Researcher: This site on a thioesterase domain-containing protein mixes greasy side chains with arginines and exposed backbone, so a binder has to cover nonpolar surface without stranding polar groups. Ours is a 65-residue helical minibinder.

The target is: MQLGRFLPHATLRNILQNRTYCTEASSAKEVLERRMCGLPTLLGFRIVAAERGSVTACLDLREELLAANGYCHAGTVVTLADTACGSGTFLSLPSGAKNFTTIELKSNFLGTATKGQIRCQARLEHEGRSTQVWSAEVFREDGKKIALFRCTQMLLYPR

The starting binder is: MDIFDSFSEEERRKIYNIIELALIQYEYNHESPTPEADAEMNRDIRAFLEDDGLDADKFFRTPQQ

Structure prediction before any mutation:
Amino acid sequence: MQLGRFLPHATLRNILQNRTYCTEASSAKEVLERRMCGLPTLLGFRIVAAERGSVTACLDLREELLAANGYCHAGTVVTLADTACGSGTFLSLPSGAKNFTTIELKSNFLGTATKGQIRCQARLEHEGRSTQVWSAEVFREDGKKIALFRCTQMLLYPR
Amino acid sequence: MDIFDSFSEEERRKIYNIIELALIQYEYNHESPTPEADAEMNRDIRAFLEDDGLDADKFFRTPQQ
Repeated sequence: MQLGRFLPHATLRNILQNRTYCTEASSAKEVLERRMCGLPTLLGFRIVAAERGSVTACLDLREELLAANGYCHAGTVVTLADTACGSGTFLSLPSGAKNFTTIELKSNFLGTATKGQIRCQARLEHEGRSTQVWSAEVFREDGKKIALFRCTQMLLYPR
Repeated sequence: MDIFDSFSEEERRKIYNIIELALIQYEYNHESPTPEADAEMNRDIRAFLEDDGLDADKFFRTPQQ
């Protein structure tokens, strides 16, 4: 016998409608950004748009995000793409999965950037019960593609 | 319903975010509401609360009359 109570979806929606800090309806990007912490926050990662299977994100380059040669650090590019893909995985977790971990990633760097905004477009390529594969492309402000990215997420289920 | 009386303001903000996320995932995973879908969502909310260090038993506690 359960000590607590069961909360139907309608009850949960009513709880949201009565909250003290009610704003406009929260979008998927707003919900994801409120959970964001750590390295992506340090780098200024932002979600532009998010829905099932698709995430667009960006960050603004600054001196700390460049490599010694003056180009955007490869790690900055990878962090943008990996976080965009991970945000998509988290949003699209199947019922019962609580989280995921990245088991593989690869990036091909096709160009450089020194300033301005870089933008990532991530897409779900394969959705299984235990894994998801995401791809992403990273662009400079002028639209030039500077990286290709792909990763595999292992979905984690509670015991 | 007054399930938030004993949570701090910071805890309540985290709880609201979890509920919003769970409802978005609910809509992505289910075409229509069913009691089974609601039960799955309740289990997911419990797991998210626990991951964030929140007291899930307190959240699901039946209010005193």

Modeller: All structures and binding effects here are predicted, not measured. Mutations are always in the binder, and the starting design is the current lead.

Researcher: Would a mutant with M1L and L23I lose grip on the target?

Modeller: No, its predicted grip stays about the same, so neither is kept. L1 gives the loose N-terminus a contact with target I15. In helix 1, I23 retains leucine's contacts with target H9, L12 and R13 and adds L16, but binder Y16 loses that same residue.

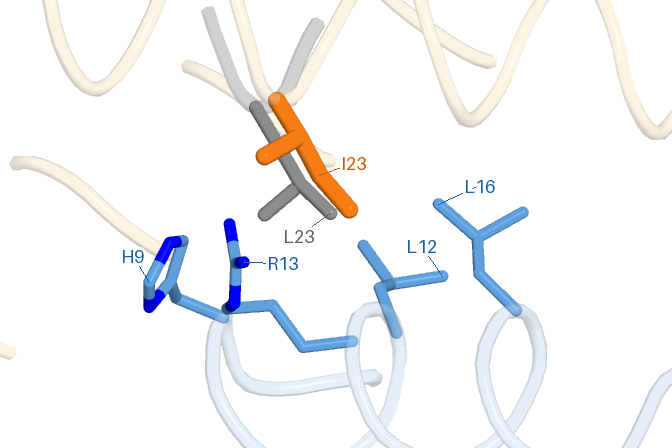
L23I beside target H9, L12, R13 and L16, with the old side chain gray, the new one orange and target residues blue. Only one of the repeated predictions is pictured each time, with dashes for its possible hydrogen bonds; the description keeps to bonds found in a majority of the models.

Researcher: Your verdict on I18Y, P33Y and R61H: help, hindrance or neither?

Modeller: Neither, by the prediction, and the current lead stands. Loop residue Y33 adds a hydrogen bond to target R13, H61 meets target Q2, and Y18 stays marginal. Binder N17 and L21 lose target R35, perhaps cancelling those gains.

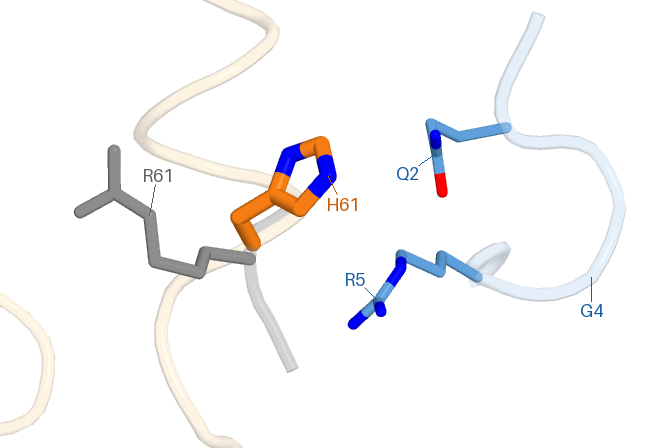
R61H with target Q2, G4 and R5.

Researcher: Any binding benefit from E27D, N42T and F48Y?

Modeller: Yes, a predicted benefit, and this becomes the current lead. D27 keeps the salt bridge to target R13. In helix 2, T42 keeps the hydrogen bond to target L7's backbone, and Y48 still rests against target F90. Binder D2 gains hydrogen bonds to target T20, but no single mutation can take the credit.

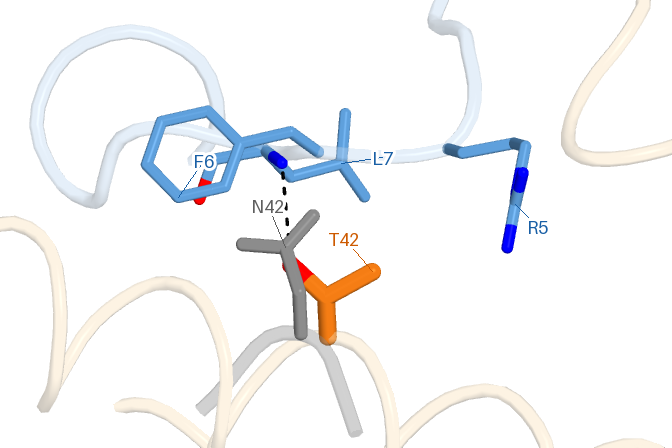
N42T with target R5, F6 and L7.

Researcher: Would P63V, in helix 3, loosen the grip?

Modeller: No, the modelled grip tightens, and V63 joins the current lead. Proline only grazed the target's N-terminus, whereas valine settles against target L7 and I15. Covering those hydrophobic side chains probably explains the gain.

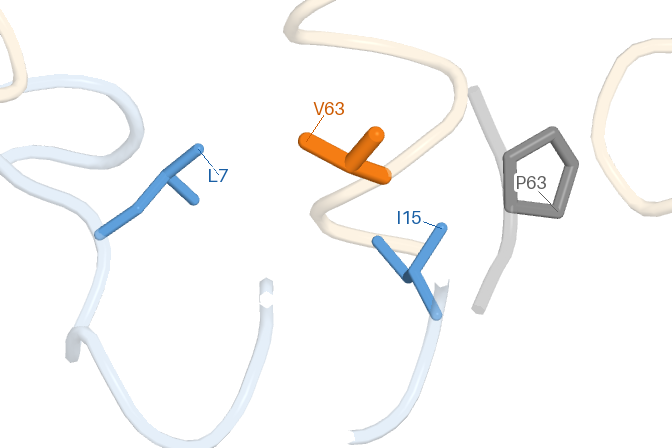
P63V with target L7 and I15, the old binder laid onto the new pose.

Researcher: How do you judge L23F with Q25F?

Modeller: A large predicted hindrance, so both are dropped. L23 lay against target L12 and R13, and Q25 hydrogen-bonded to target F90's backbone. Phenylalanine is bulkier and cannot make that side-chain bond, but the mutant's placement is too uncertain to say what went wrong.

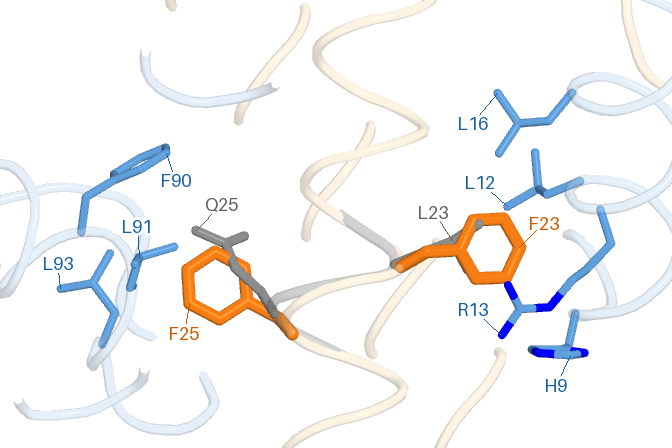
L23F and Q25F with target H9, L12, R13, L16, F90, L91 and L93.

Researcher: Anything to gain from A39E in helix 2?

Modeller: No predicted benefit, no harm, and A39 stays. Glutamate leans on target F6, which alanine hardly reached, but an aromatic ring offers its charge little.

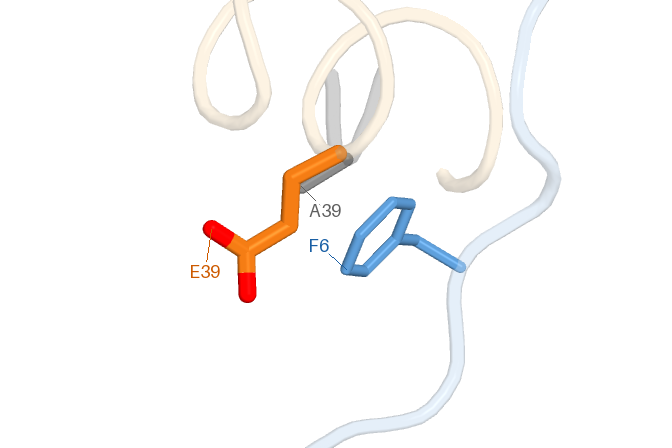
A39E next to target F6.

Researcher: Would D38L, next door, lose grip?

Modeller: Yes, its predicted grip loosens sharply, and it is discarded. Leucine still touches target P8 and H9 but gives up F6 and the hydrogen bond to H9's backbone. That backbone likely needs an acceptor, which leucine lacks.

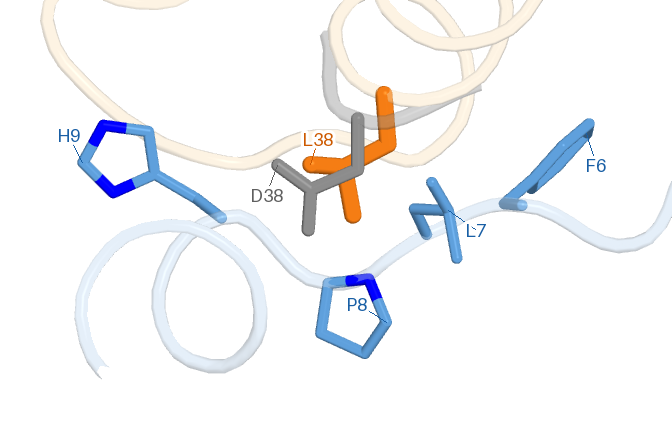
D38L with target F6, L7, P8 and H9.

Researcher: What is your verdict on D27N?

Modeller: A major hindrance in the prediction, so D27 stays. The salt bridge to target R13 disappears, and asparagine merely brushes target H9. The two side chains are nearly the same size, which points to charge as what matters.

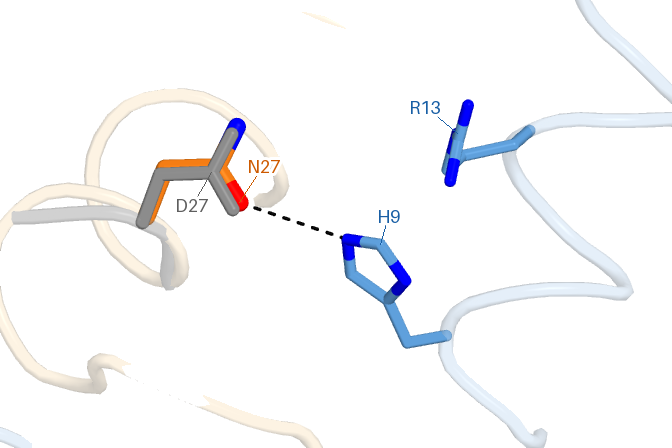
D27N with target H9 and R13.

Researcher: Any benefit from M1T with the binder's R13E?

Modeller: Yes, binding is predicted to improve, and both enter the current lead. T1, like methionine, only skims target T20. In helix 1, E13 makes fuller contact with target C22 than arginine did, and binder Y16 reaches C22 too. An acid may suit this arginine-rich site, though the two mutations aren't separated.

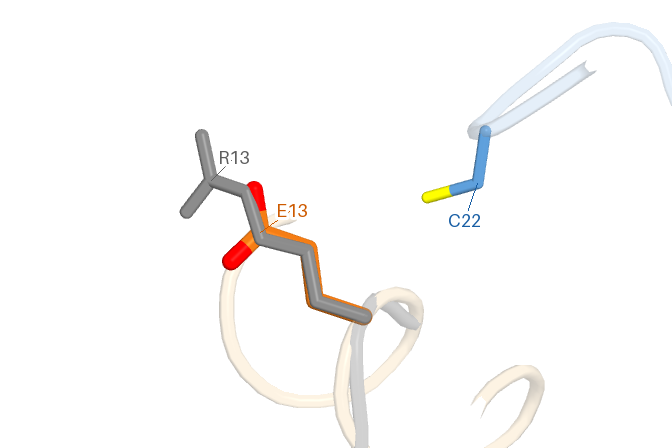
Binder R13E beside target C22.

Researcher: Would R12W cost the binder its hold?

Modeller: Its modelled hold weakens greatly, so R12 stays. Tryptophan lies against target Y21, as arginine did, but binder D2 loses its hydrogen bonds to target T20 and Y21. The rigid ring may unsettle the binder's N-terminal loop.

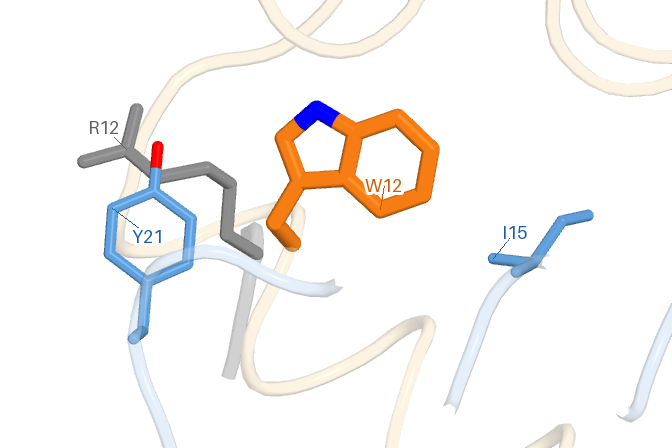
R12W with target I15 and Y21.

Researcher: Are D2E and R43K a help or a hindrance?

Modeller: A predicted hindrance, and neither is kept. E2 still hydrogen-bonds to target T20 but loses the backbone bonds to T20 and Y21. Position 43 has no lasting target contact either way, so glutamate's extra length is the likelier cause.

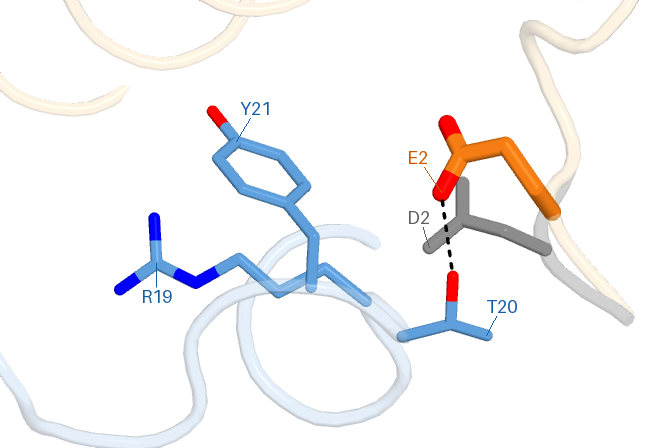
D2E with target R19, T20 and Y21.

Researcher: Does L23I alone bring any benefit?

Modeller: None, it's a predicted liability, and L23 stays. Isoleucine keeps target L12 and R13 and adds L16, while binder P33 loses target H9. Branching near the backbone may suit this helix less well, but the contacts don't explain why it was tolerated alongside M1L in the starting design.

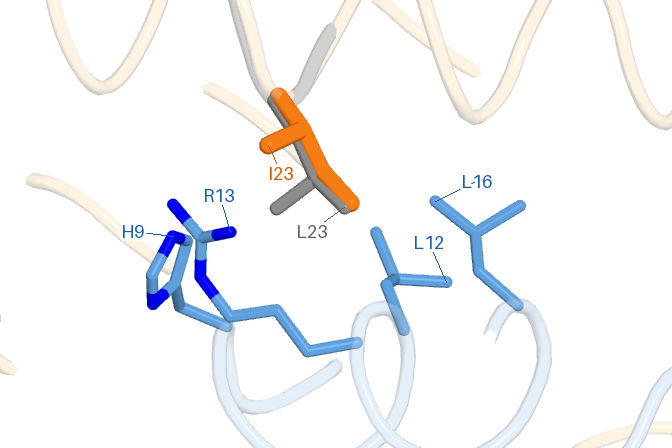
L23I with target H9, L12, R13 and L16.

Researcher: Would D5M, P33Q and Y48M together loosen the grip?

Modeller: Yes, greatly, according to the model, so all are dropped. Q33 adds a hydrogen bond to target H9, but M5 loses aspartate's bond to target Y21, and M48 leaves target F90. Binder D2's bonds to target T20 and Y21 go too. The blame can't be divided.

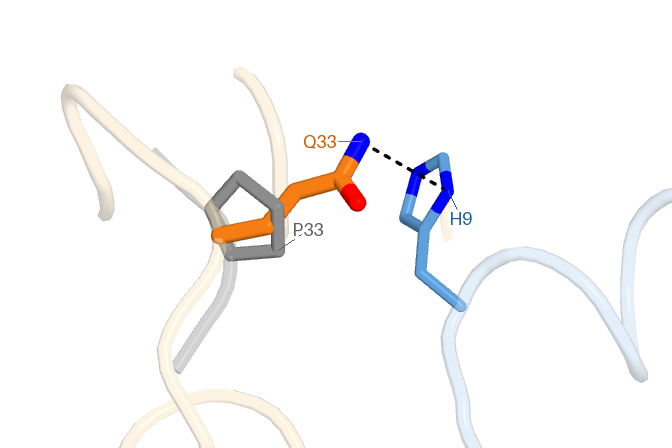
P33Q beside target H9.

Researcher: And your verdict on D52S, in helix 2?

Modeller: A hindrance to predicted binding, so D52 stays. Aspartate formed a salt bridge with target R35. Serine, short and neutral, finds no stable partner, which plausibly accounts for the loss.

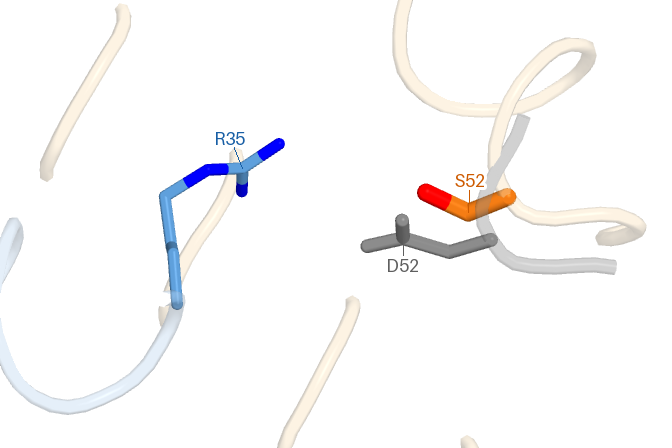
D52S with target R35.

Researcher: Any benefit from L21F, M41H and Y48L?

Modeller: None, they're a serious predicted liability and are set aside. F21 spreads onto target A28, L32 and L91 but leaves R35. L48 retains target F90 and gains a backbone bond to R35. The more polar H41 abandons methionine's contacts with target H9 and L12, and the binder's N-terminal region loses contacts with target Y21. Any of the three could be responsible.

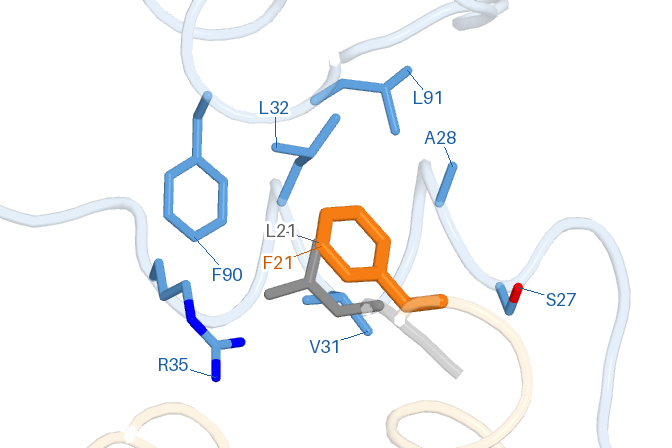
L21F with target S27, A28, V31, L32, R35, F90 and L91.

Researcher: Would N17E with L21V, both in helix 1, lose grip?

Modeller: Yes, the computed grip is much looser, and the current lead stands. E17 gains a salt bridge to target R35 but loses asparagine's hydrogen bond to target V31's backbone. The smaller V21 keeps target F90 but loses V31 and R35. The new charge pair seemingly can't repay those losses.

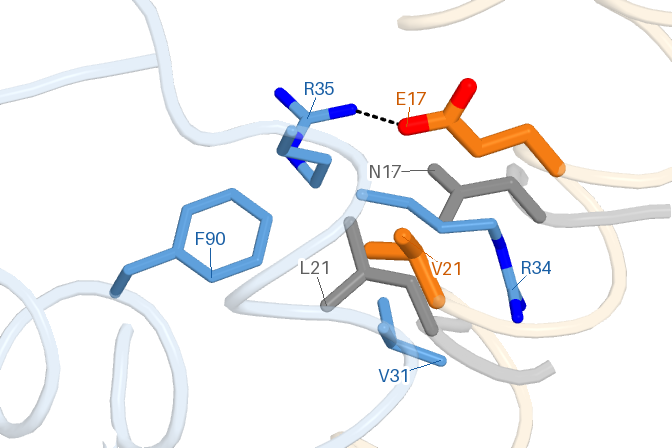
N17E and L21V with target V31, R34, R35 and F90.

Researcher: Which design is best overall?

Modeller: The one carrying M1T, R13E, E27D, N42T, F48Y and P63V. It is predicted to bind far better than the start, with a confidently modelled interface.

Its sequence is: TDIFDSFSEEEREKIYNIIELALIQYDYNHESPTPEADAEMTRDIRAYLEDDGLDADKFFRTVQQ

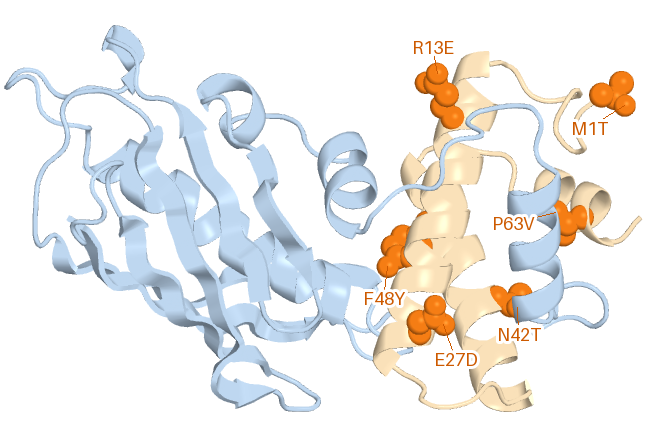
The final complex, with the target pale blue, the binder pale orange and side chains that differ from the start as orange spheres.

Researcher: So what does this target want from a binder?

Modeller: The predictions favor acids facing its arginines, with binder D27 at target R13 and D52 at R35. Binder E20 pairs with target R19 and R34, though it was never varied. They also favor short polar side chains that bond to target backbone: D38 at H9 and, less cleanly shown, D2 at T20 and Y21, and N17 at V31.

For nonpolar surface, they favor moderately sized hydrophobes, with binder V63 against target L7 and I15, and L23 against L12. Binder L21, M41 and an aromatic at 48 also look worth keeping, though they only changed alongside other mutations. Avoid neutralizing the paired acids, making position 38 greasy, or putting tryptophan at 12. Extra contacts seldom paid in these predictions when existing ones were lost.